Swaps in a nanobody against a bacterial DUF6434 domain-containing protein

Target, a bacterial DUF6434 domain-containing protein: MDKFNWHSELLKGNTIITANYKNTQNVRRFFQSHFGTNFKMNREFMAWLKTNVGKTLGDAIREFENKK

Starting nanobody, numbered sequentially like the target: EVQLVESGGGLVQPGGSLRLSCAASGRTSSDNVMGWYRQAPGKGRELVAGISGDGRQSGYADSVKGRFTISRDNAKNTLYLQMNSLRPEDTAVYYCAFERFPEPGYIITEKTYWGQGTLVTVSS

Predicted complex (target, then binder):
Amino acid sequence: MDKFNWHSELLKGNTIITANYKNTQNVRRFFQSHFGTNFKMNREFMAWLKTNVGKTLGDAIREFENKK
Amino acid sequence: EVQLVESGGGLVQPGGSLRLSCAASGRTSSDNVMGWYRQAPGKGRELVAGISGDGRQSGYADSVKGRFTISRDNAKNTLYLQMNSLRPEDTAVYYCAFERFPEPGYIITEKTYWGQGTLVTVSS
């Protein structure tokens, strides 16, 4: 069973959130590239990622853009 | 455009197994994310499982983890869901989803395509 390396893999909008998801600096930088330098990984955002395994990072962006 | 046709649904007793298929046609690409969603009567649509374009990464809703297996055969443009140890709460219409990204580096999906659904009923 191959595990996705959340510390070092190139992250894209089509990246699947896997069961071994970890809130890494790599992940934070990915979302900051979209939401801007003021973006912070808050508890709601982190919880969404952990409860939506199988969705994509692009899905996470869509979810939280709609909550403006 | 992309068209999706699900098949393999039916009536099965608790503990049984079914294998769902979703044939994709039209403008497909190797970077497409696919997934299975389900919707029980009176409830919202929920993700069951998703799989990366190359088939190497997948993820499952907690409610199906260990019982369901998602896979894809890119030569046939077909997505599968093997459902084992079925329970009455798995009863739902199952939908195939195809998420198109315009380029591998894009953050936002261009469009999500849905099939018409296939009914799975788990009952004694």
């Amino acid at each position: 069973m191959d595990k996705f390396n959340w510390h070092s893999e190139l992250l894209k909008g089509n990246t699947i959130i896997t069961a071994n998801y970890k809130n890494t600096q790599n992940v934070r930088r990915f979302f900051q590239s979209h939401f801007g330098t003021n973006f912070k990984m808050n508890r709601e955002f982190m919880a969404w990622l952990k409860t939506n395994v199988g969705k994509t990072l692009g899905d996470a962006i869509r979810e939280f853009e709609n909550k403006k | 455009e992309v068209q999706l046709v699900e098949s393999g649904g039916g009536l099965v007793q608790p503990g049984g197994s079914l294998r769902l298929s979703c044939a994709a046609s039209g403008r497909t690409s190797s970077d497409n994310v696919m997934g299975w969603y389900r919707q029980a009567p009176g409830k919202g649509r929920e993700l069951v499982a998703g799989i990366s374009g190359d088939g190497r990464q997948s993820g499952y809703a907690d409610s199906v983890k260990g019982r369901f297996t998602i896979s894809r055969d890119n030569a046939k443009n077909t997505l599968y869901l093997q459902m084992n140890s079925l329970r009455p709460e798995d009863t739902a219409v199952y939908y195939c989803a195809f998420e198109r990204f315009p380029e591998p580096g894009y953050i936002i999906t261009e469009k999500t395509y849905w099939g018409q659904g296939t009914l799975v009923t788990v009952s004694s």

All structures and binding effects here were computed, not measured.

The first round was D31T+G59L+E99Q. Binder D31 made a backbone hydrogen bond to target N14, G59 grazed target I16, I17, V53 and G54, and E99 lay near the like-charged target D59. The variant showed greatly reduced predicted binding and was dropped. No reliable pose emerged; leucine may have crowded the space at 59, but no swap could be blamed individually.

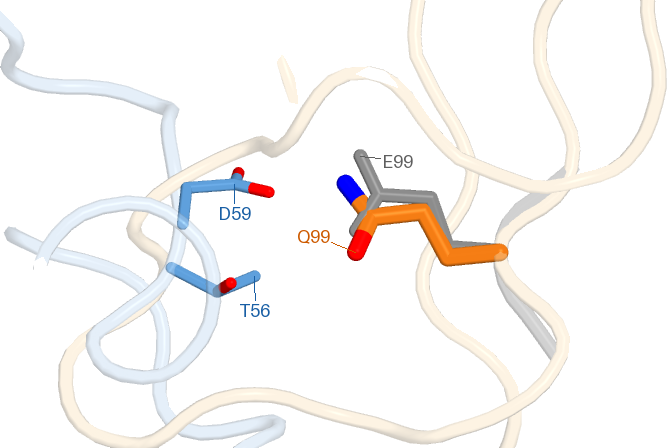
E99Q near target T56 and D59, overlaid on the earlier pose, with the old side chain gray, the new one orange and target residues blue. Dashes in these pictures mark polar contacts in a single prediction; the text counts only contacts that most of the models share.

Next came V33H, at a CDR1 valine resting against target N14 and T56. The prediction classed it as strongly affinity-reducing. The complex could not be modelled with confidence, perhaps because a larger, polar ring did not fit there.

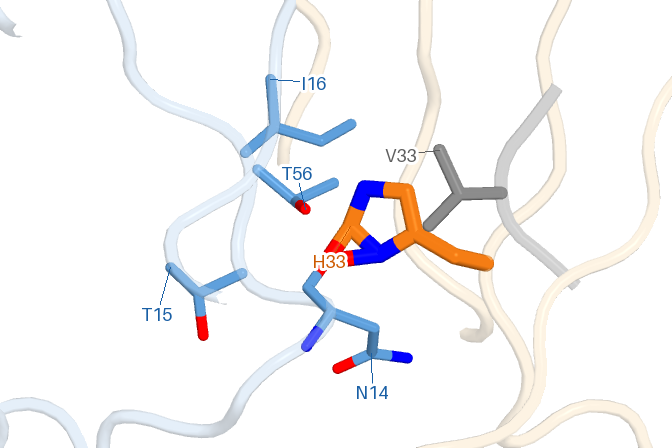
V33H with target N14, T15, I16 and T56.

D31S+V33P+Y106R revisited the binder's contacts with target N14 and T56, and changed a CDR3 tyrosine that skimmed target G13. In silico it raised affinity, becoming the best design so far. S31, P33 and R106 made the same contacts as their predecessors, which left the gain unexplained. Proline may have stiffened CDR1, but it was never tested alone.

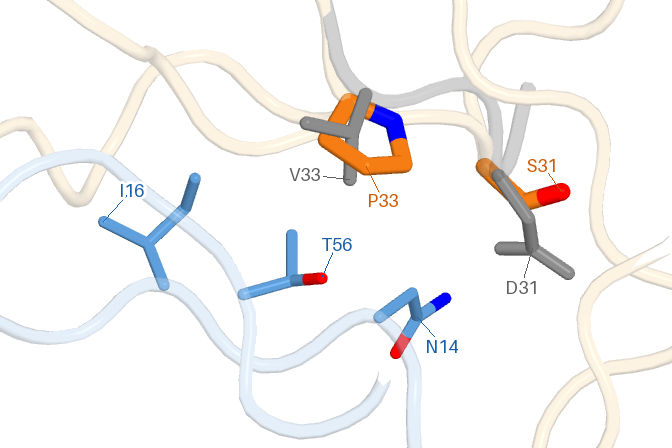
V33P and D31S with target N14, I16 and T56.

Q57Y replaced a CDR2 glutamine lying against target F4. Against the best design so far it was a predicted win, and it was kept. Tyrosine held on to F4 and also reached target D2, so its broad ring probably covered the target's N-terminal loop better.

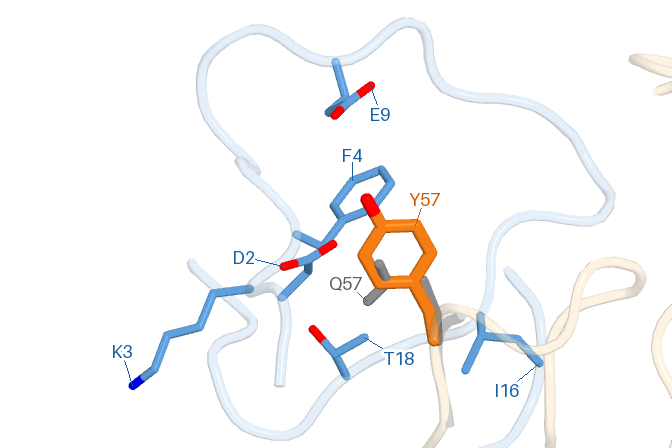
Q57Y with target D2, K3, F4, E9, I16 and T18.

E99R+E103G+I108L lay entirely in CDR3. E99 by now hydrogen-bonded to target T56 while still close to D59, E103 had no lasting contact, and I108 leaned on target H34 and I61. The variant showed improved predicted binding, and all three swaps were carried forward. R99 formed a salt bridge with D59, although it sat near the positive target R62. G103 stayed out of contact, and L108 met target H34, R62 and E65. Binder I107 traded target F30 for G13, G58 and a backbone hydrogen bond to R62, while binder P33 lost T56 and T109 lost its bond to R62. Turning repulsion at D59 into attraction plausibly helped, though the loop's repacking may also have contributed.

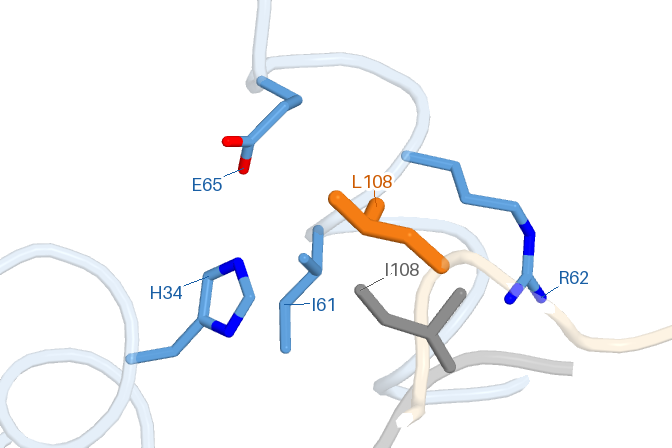
I108L with target H34, I61, R62 and E65.

In Y57W+R99H+F101I, the outgoing tyrosine covered target D2, K3 and F4, the arginine paired with target D59, and the phenylalanine lay on target G13 and N14. The combination was computed to be affinity-reducing and was discarded. W57 preserved the tyrosine's contacts, but H99 made no stable contact and I101 retained only N14. That pointed toward the CDR3 swaps, especially the lost salt bridge, without proving it.

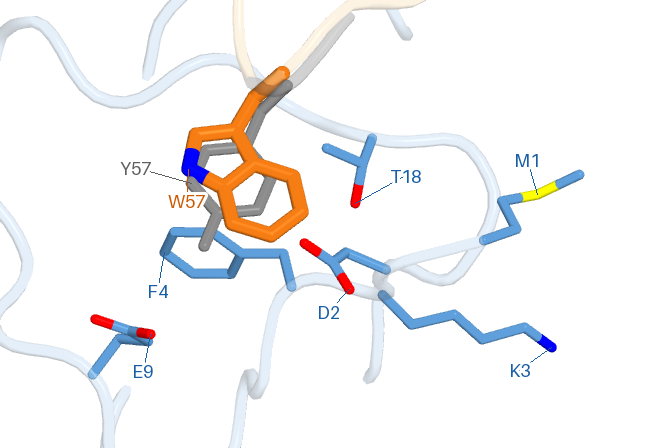
Y57W with target M1, D2, K3, F4, E9 and T18.

L108T altered the leucine set against target H34, R62 and E65. In silico it left affinity about the same, and leucine stayed. Threonine only brushed E65, and binder I107 lost its hydrogen bond to R62 while E110 stopped packing there. The contacts did not explain the tie, which suggested that a large side chain at 108 was dispensable.

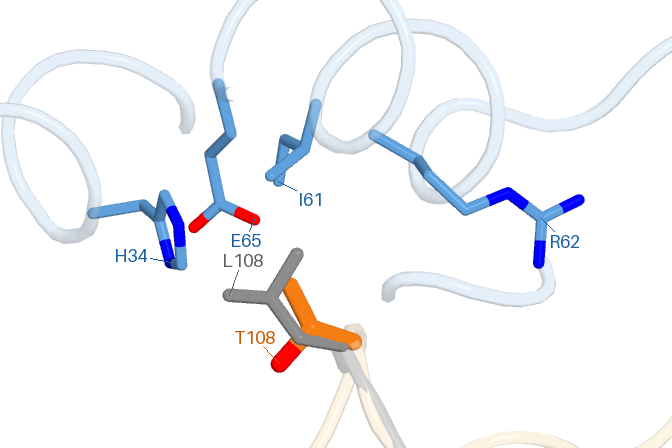
L108T with target H34, I61, R62 and E65.

The next round tried I51L+S58T+I107L. Binder I51 and S58 lightly touched target I16, with S58 also near M1 and T18. I107 sat against target G13, G58 and I61, besides its backbone bond to R62. The variant was predicted to lose to the best design so far. L51 remained peripheral and T58 settled on M1, but L107 had no persistent contact. Binder L108 shifted from R62 and E65 to I61, and E110 no longer packed against R62. Isoleucine's branching may have mattered for seating CDR3, although the swap was not isolated.

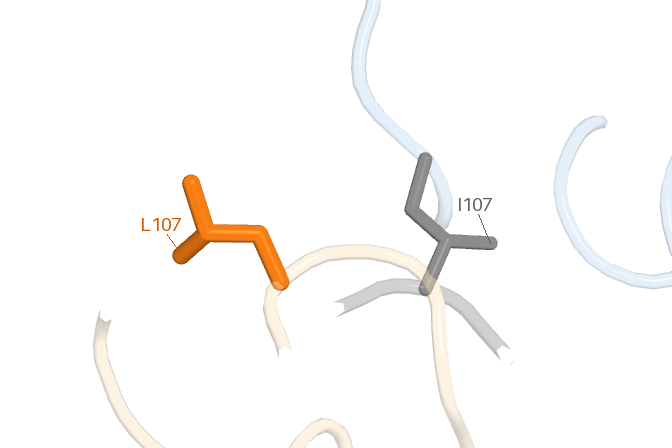
I107L, with the old binder overlaid on the new pose and no target residue close enough to draw.

Y57L changed only the tyrosine spanning target D2, K3 and F4. This variant showed sharply reduced predicted binding. Leucine kept F4 and found target T18, and binder P33 regained T56, but D2 and K3 were lost. Since glutamine had also trailed tyrosine, the site seemed to reward the ring's reach more than hydrophobicity alone.

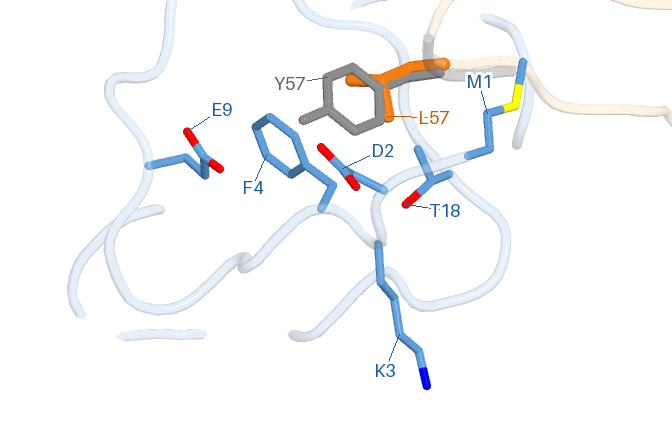
Y57L with target M1, D2, K3, F4, E9 and T18.

S31K+S52I+G55F enlarged three small binder residues: S31, with its backbone bond to target N14, and S52 and G55, which just reached target I16 and M1 respectively. It was predicted to be strongly affinity-reducing. With no trustworthy pose, crowding was only a guess.

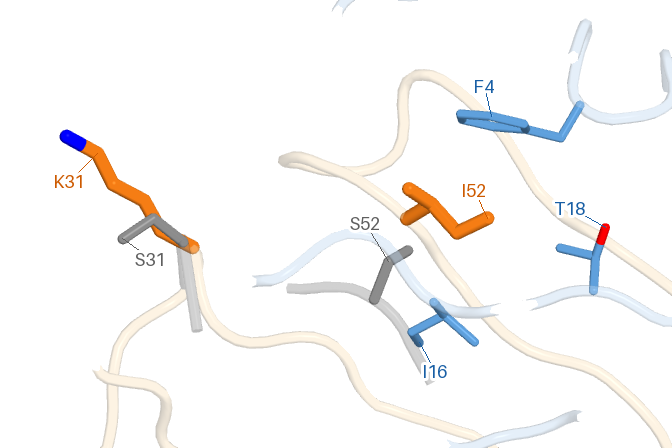
S52I and S31K with target F4, I16 and T18.

G50D put an acid in place of a CDR2 glycine that grazed target I16 and G54. In silico, affinity fell steeply. No convincing complex was obtained, possibly because the charged group would have been buried where glycine had left little room.

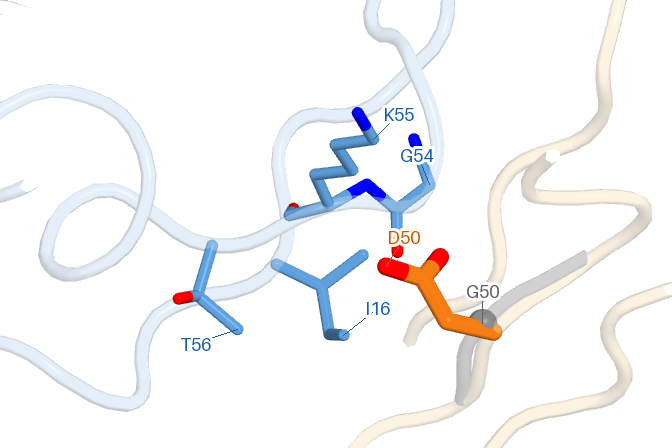
G50D overlaid on the earlier pose, with target I16, G54, K55 and T56.

E110N neutralized a CDR3 glutamate that lay along target R62 and formed a salt bridge with it, despite being near target D59. It was a predicted loss against the best design so far. Asparagine hardly reached R62. Binder I107 lost G58 and its bond to R62, and L108 exchanged E65 for I61. The salt bridge apparently outweighed any repulsion from D59, and may have steadied the loop.

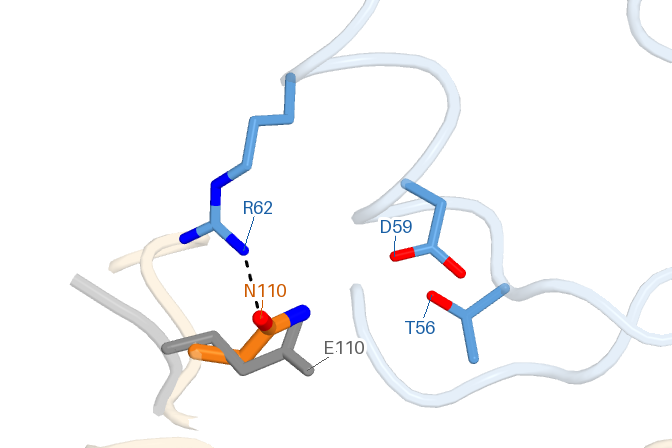
E110N with target T56, D59 and R62.

R56G+Y57F+E110S changed that glutamate again, together with the tyrosine on target D2, K3 and F4. The third residue, binder R56, held D2 through a salt bridge and a backbone-to-backbone hydrogen bond. The variant showed much weaker predicted binding. G56 lost steady contact and F57 kept only F4. S110 hydrogen-bonded to target R62, but binder I107 lost its bond there and L108 its packing, while P33 regained target T56. Giving up the salt bridges at both D2 and R62 was a likely cause.

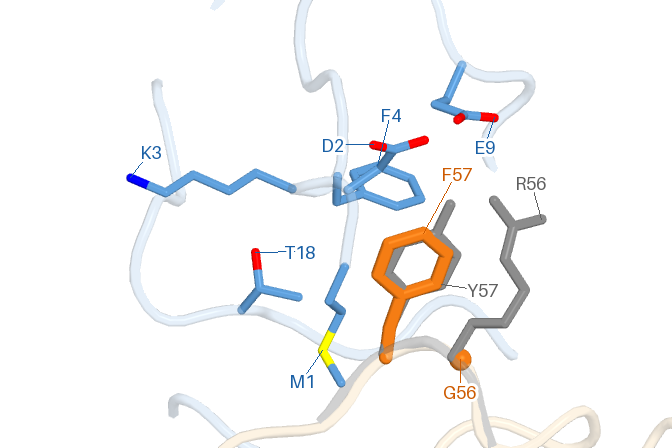
Y57F and R56G with target M1, D2, K3, F4, E9 and T18.

In S58E+G59R+F101L, the binder's serine and glycine both skirted target I16 and its surroundings, and the phenylalanine rested on target G13 and N14. The calculation marked the set as strongly affinity-reducing. It gave no dependable pose. As in the first round, a large residue had replaced G59, which hinted at a lack of space.

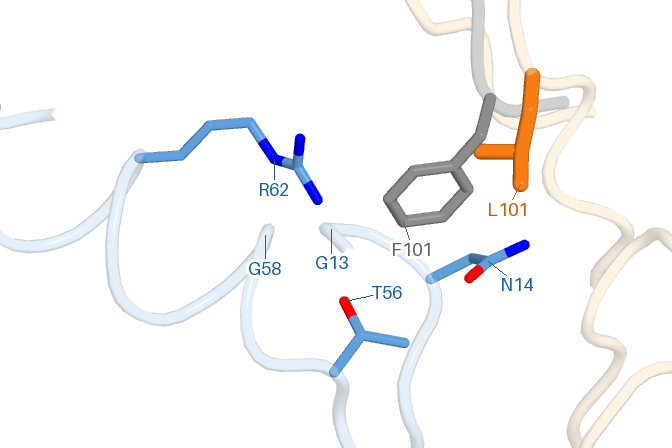
F101L overlaid on the earlier pose, with target G13, N14, T56, G58 and R62.

P33L+F101L+I107S replaced the proline against target N14, the phenylalanine on G13 and N14, and the isoleucine contacting target G13, G58, I61 and R62. In silico it lowered affinity greatly. The pose was too uncertain to interpret, though disturbing so much neighboring packing at once could have unseated the binder.

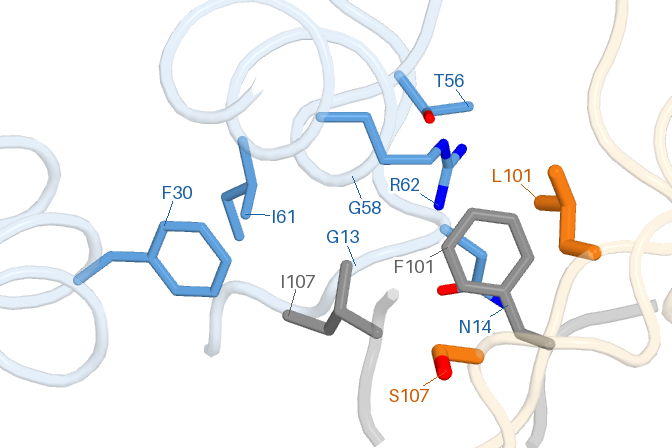
F101L and I107S with target G13, N14, F30, T56, G58, I61 and R62.

E110P returned to the glutamate paired with target R62. It was predicted to lose to the best design so far. Proline scarcely touched R62, and although binder T109 moved against that arginine, I107 lost G13, G58 and its backbone bond. As with asparagine, removing the charge seemed to loosen the neighboring loop.

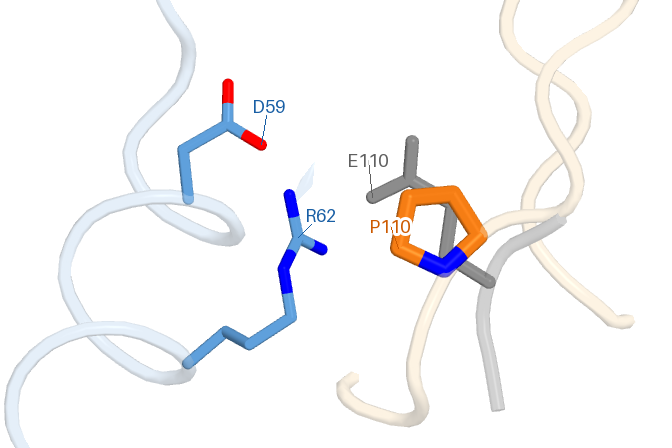
E110P with target D59 and R62.

R56K+R99I+F101E changed the binder arginines paired with target D2 and D59, and the ring on target G13 and N14. The variant showed far weaker predicted binding. K56 kept the D2 salt bridge but not the backbone bond. I99 merely brushed target T56, E101 just reached target K12 and N14, and binder L108 picked up I61. Losing the D59 pairing and the aromatic packing probably outweighed the conservative lysine swap.

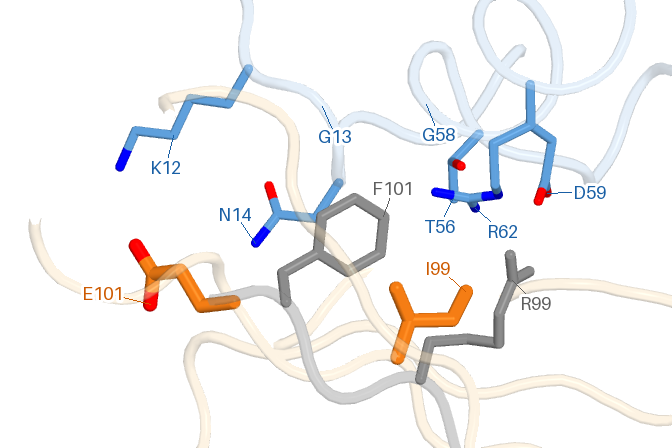
F101E and R99I with target K12, G13, N14, T56, G58, D59 and R62.

The best design overall came from the fifth round and carried D31S+V33P+Q57Y+E99R+E103G+Y106R+I108L. It had a confidently modelled interface and was predicted to bind far better than the starting nanobody.

Final sequence: EVQLVESGGGLVQPGGSLRLSCAASGRTSSSNPMGWYRQAPGKGRELVAGISGDGRYSGYADSVKGRFTISRDNAKNTLYLQMNSLRPEDTAVYYCAFRRFPGPGRILTEKTYWGQGTLVTVSS

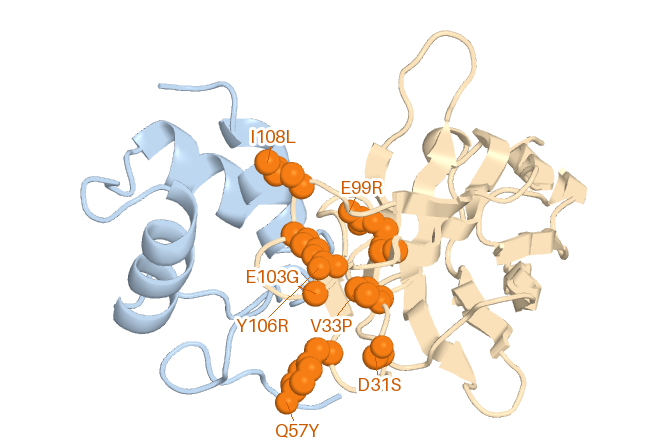
The final complex, with the target pale blue, the binder pale orange and side chains that differ from the start as orange spheres.

The predictions favored a binder that held both the target's N-terminal loop and its helix around D59 and R62. At the loop, they favored R56 paired with target D2, and tyrosine at 57 across D2, K3 and F4. At the helix, they favored complementary charges, with R99 facing target D59 and E110 facing R62, and isoleucine at 107 against G58 and I61. Between these sites, binder S31, P33 and the aromatic F101 gathered around target N14, while framework L47 rested on target G54 and K55. Position 108 tolerated threonine as well as leucine.

Single swaps argued against histidine at 33, aspartate at 50, leucine at 57, and asparagine or proline at 110. Less directly, the combined swaps argued against adding bulk at binder 52, 55 and 59, removing the charge at 56 or 99, and replacing F101 or I107.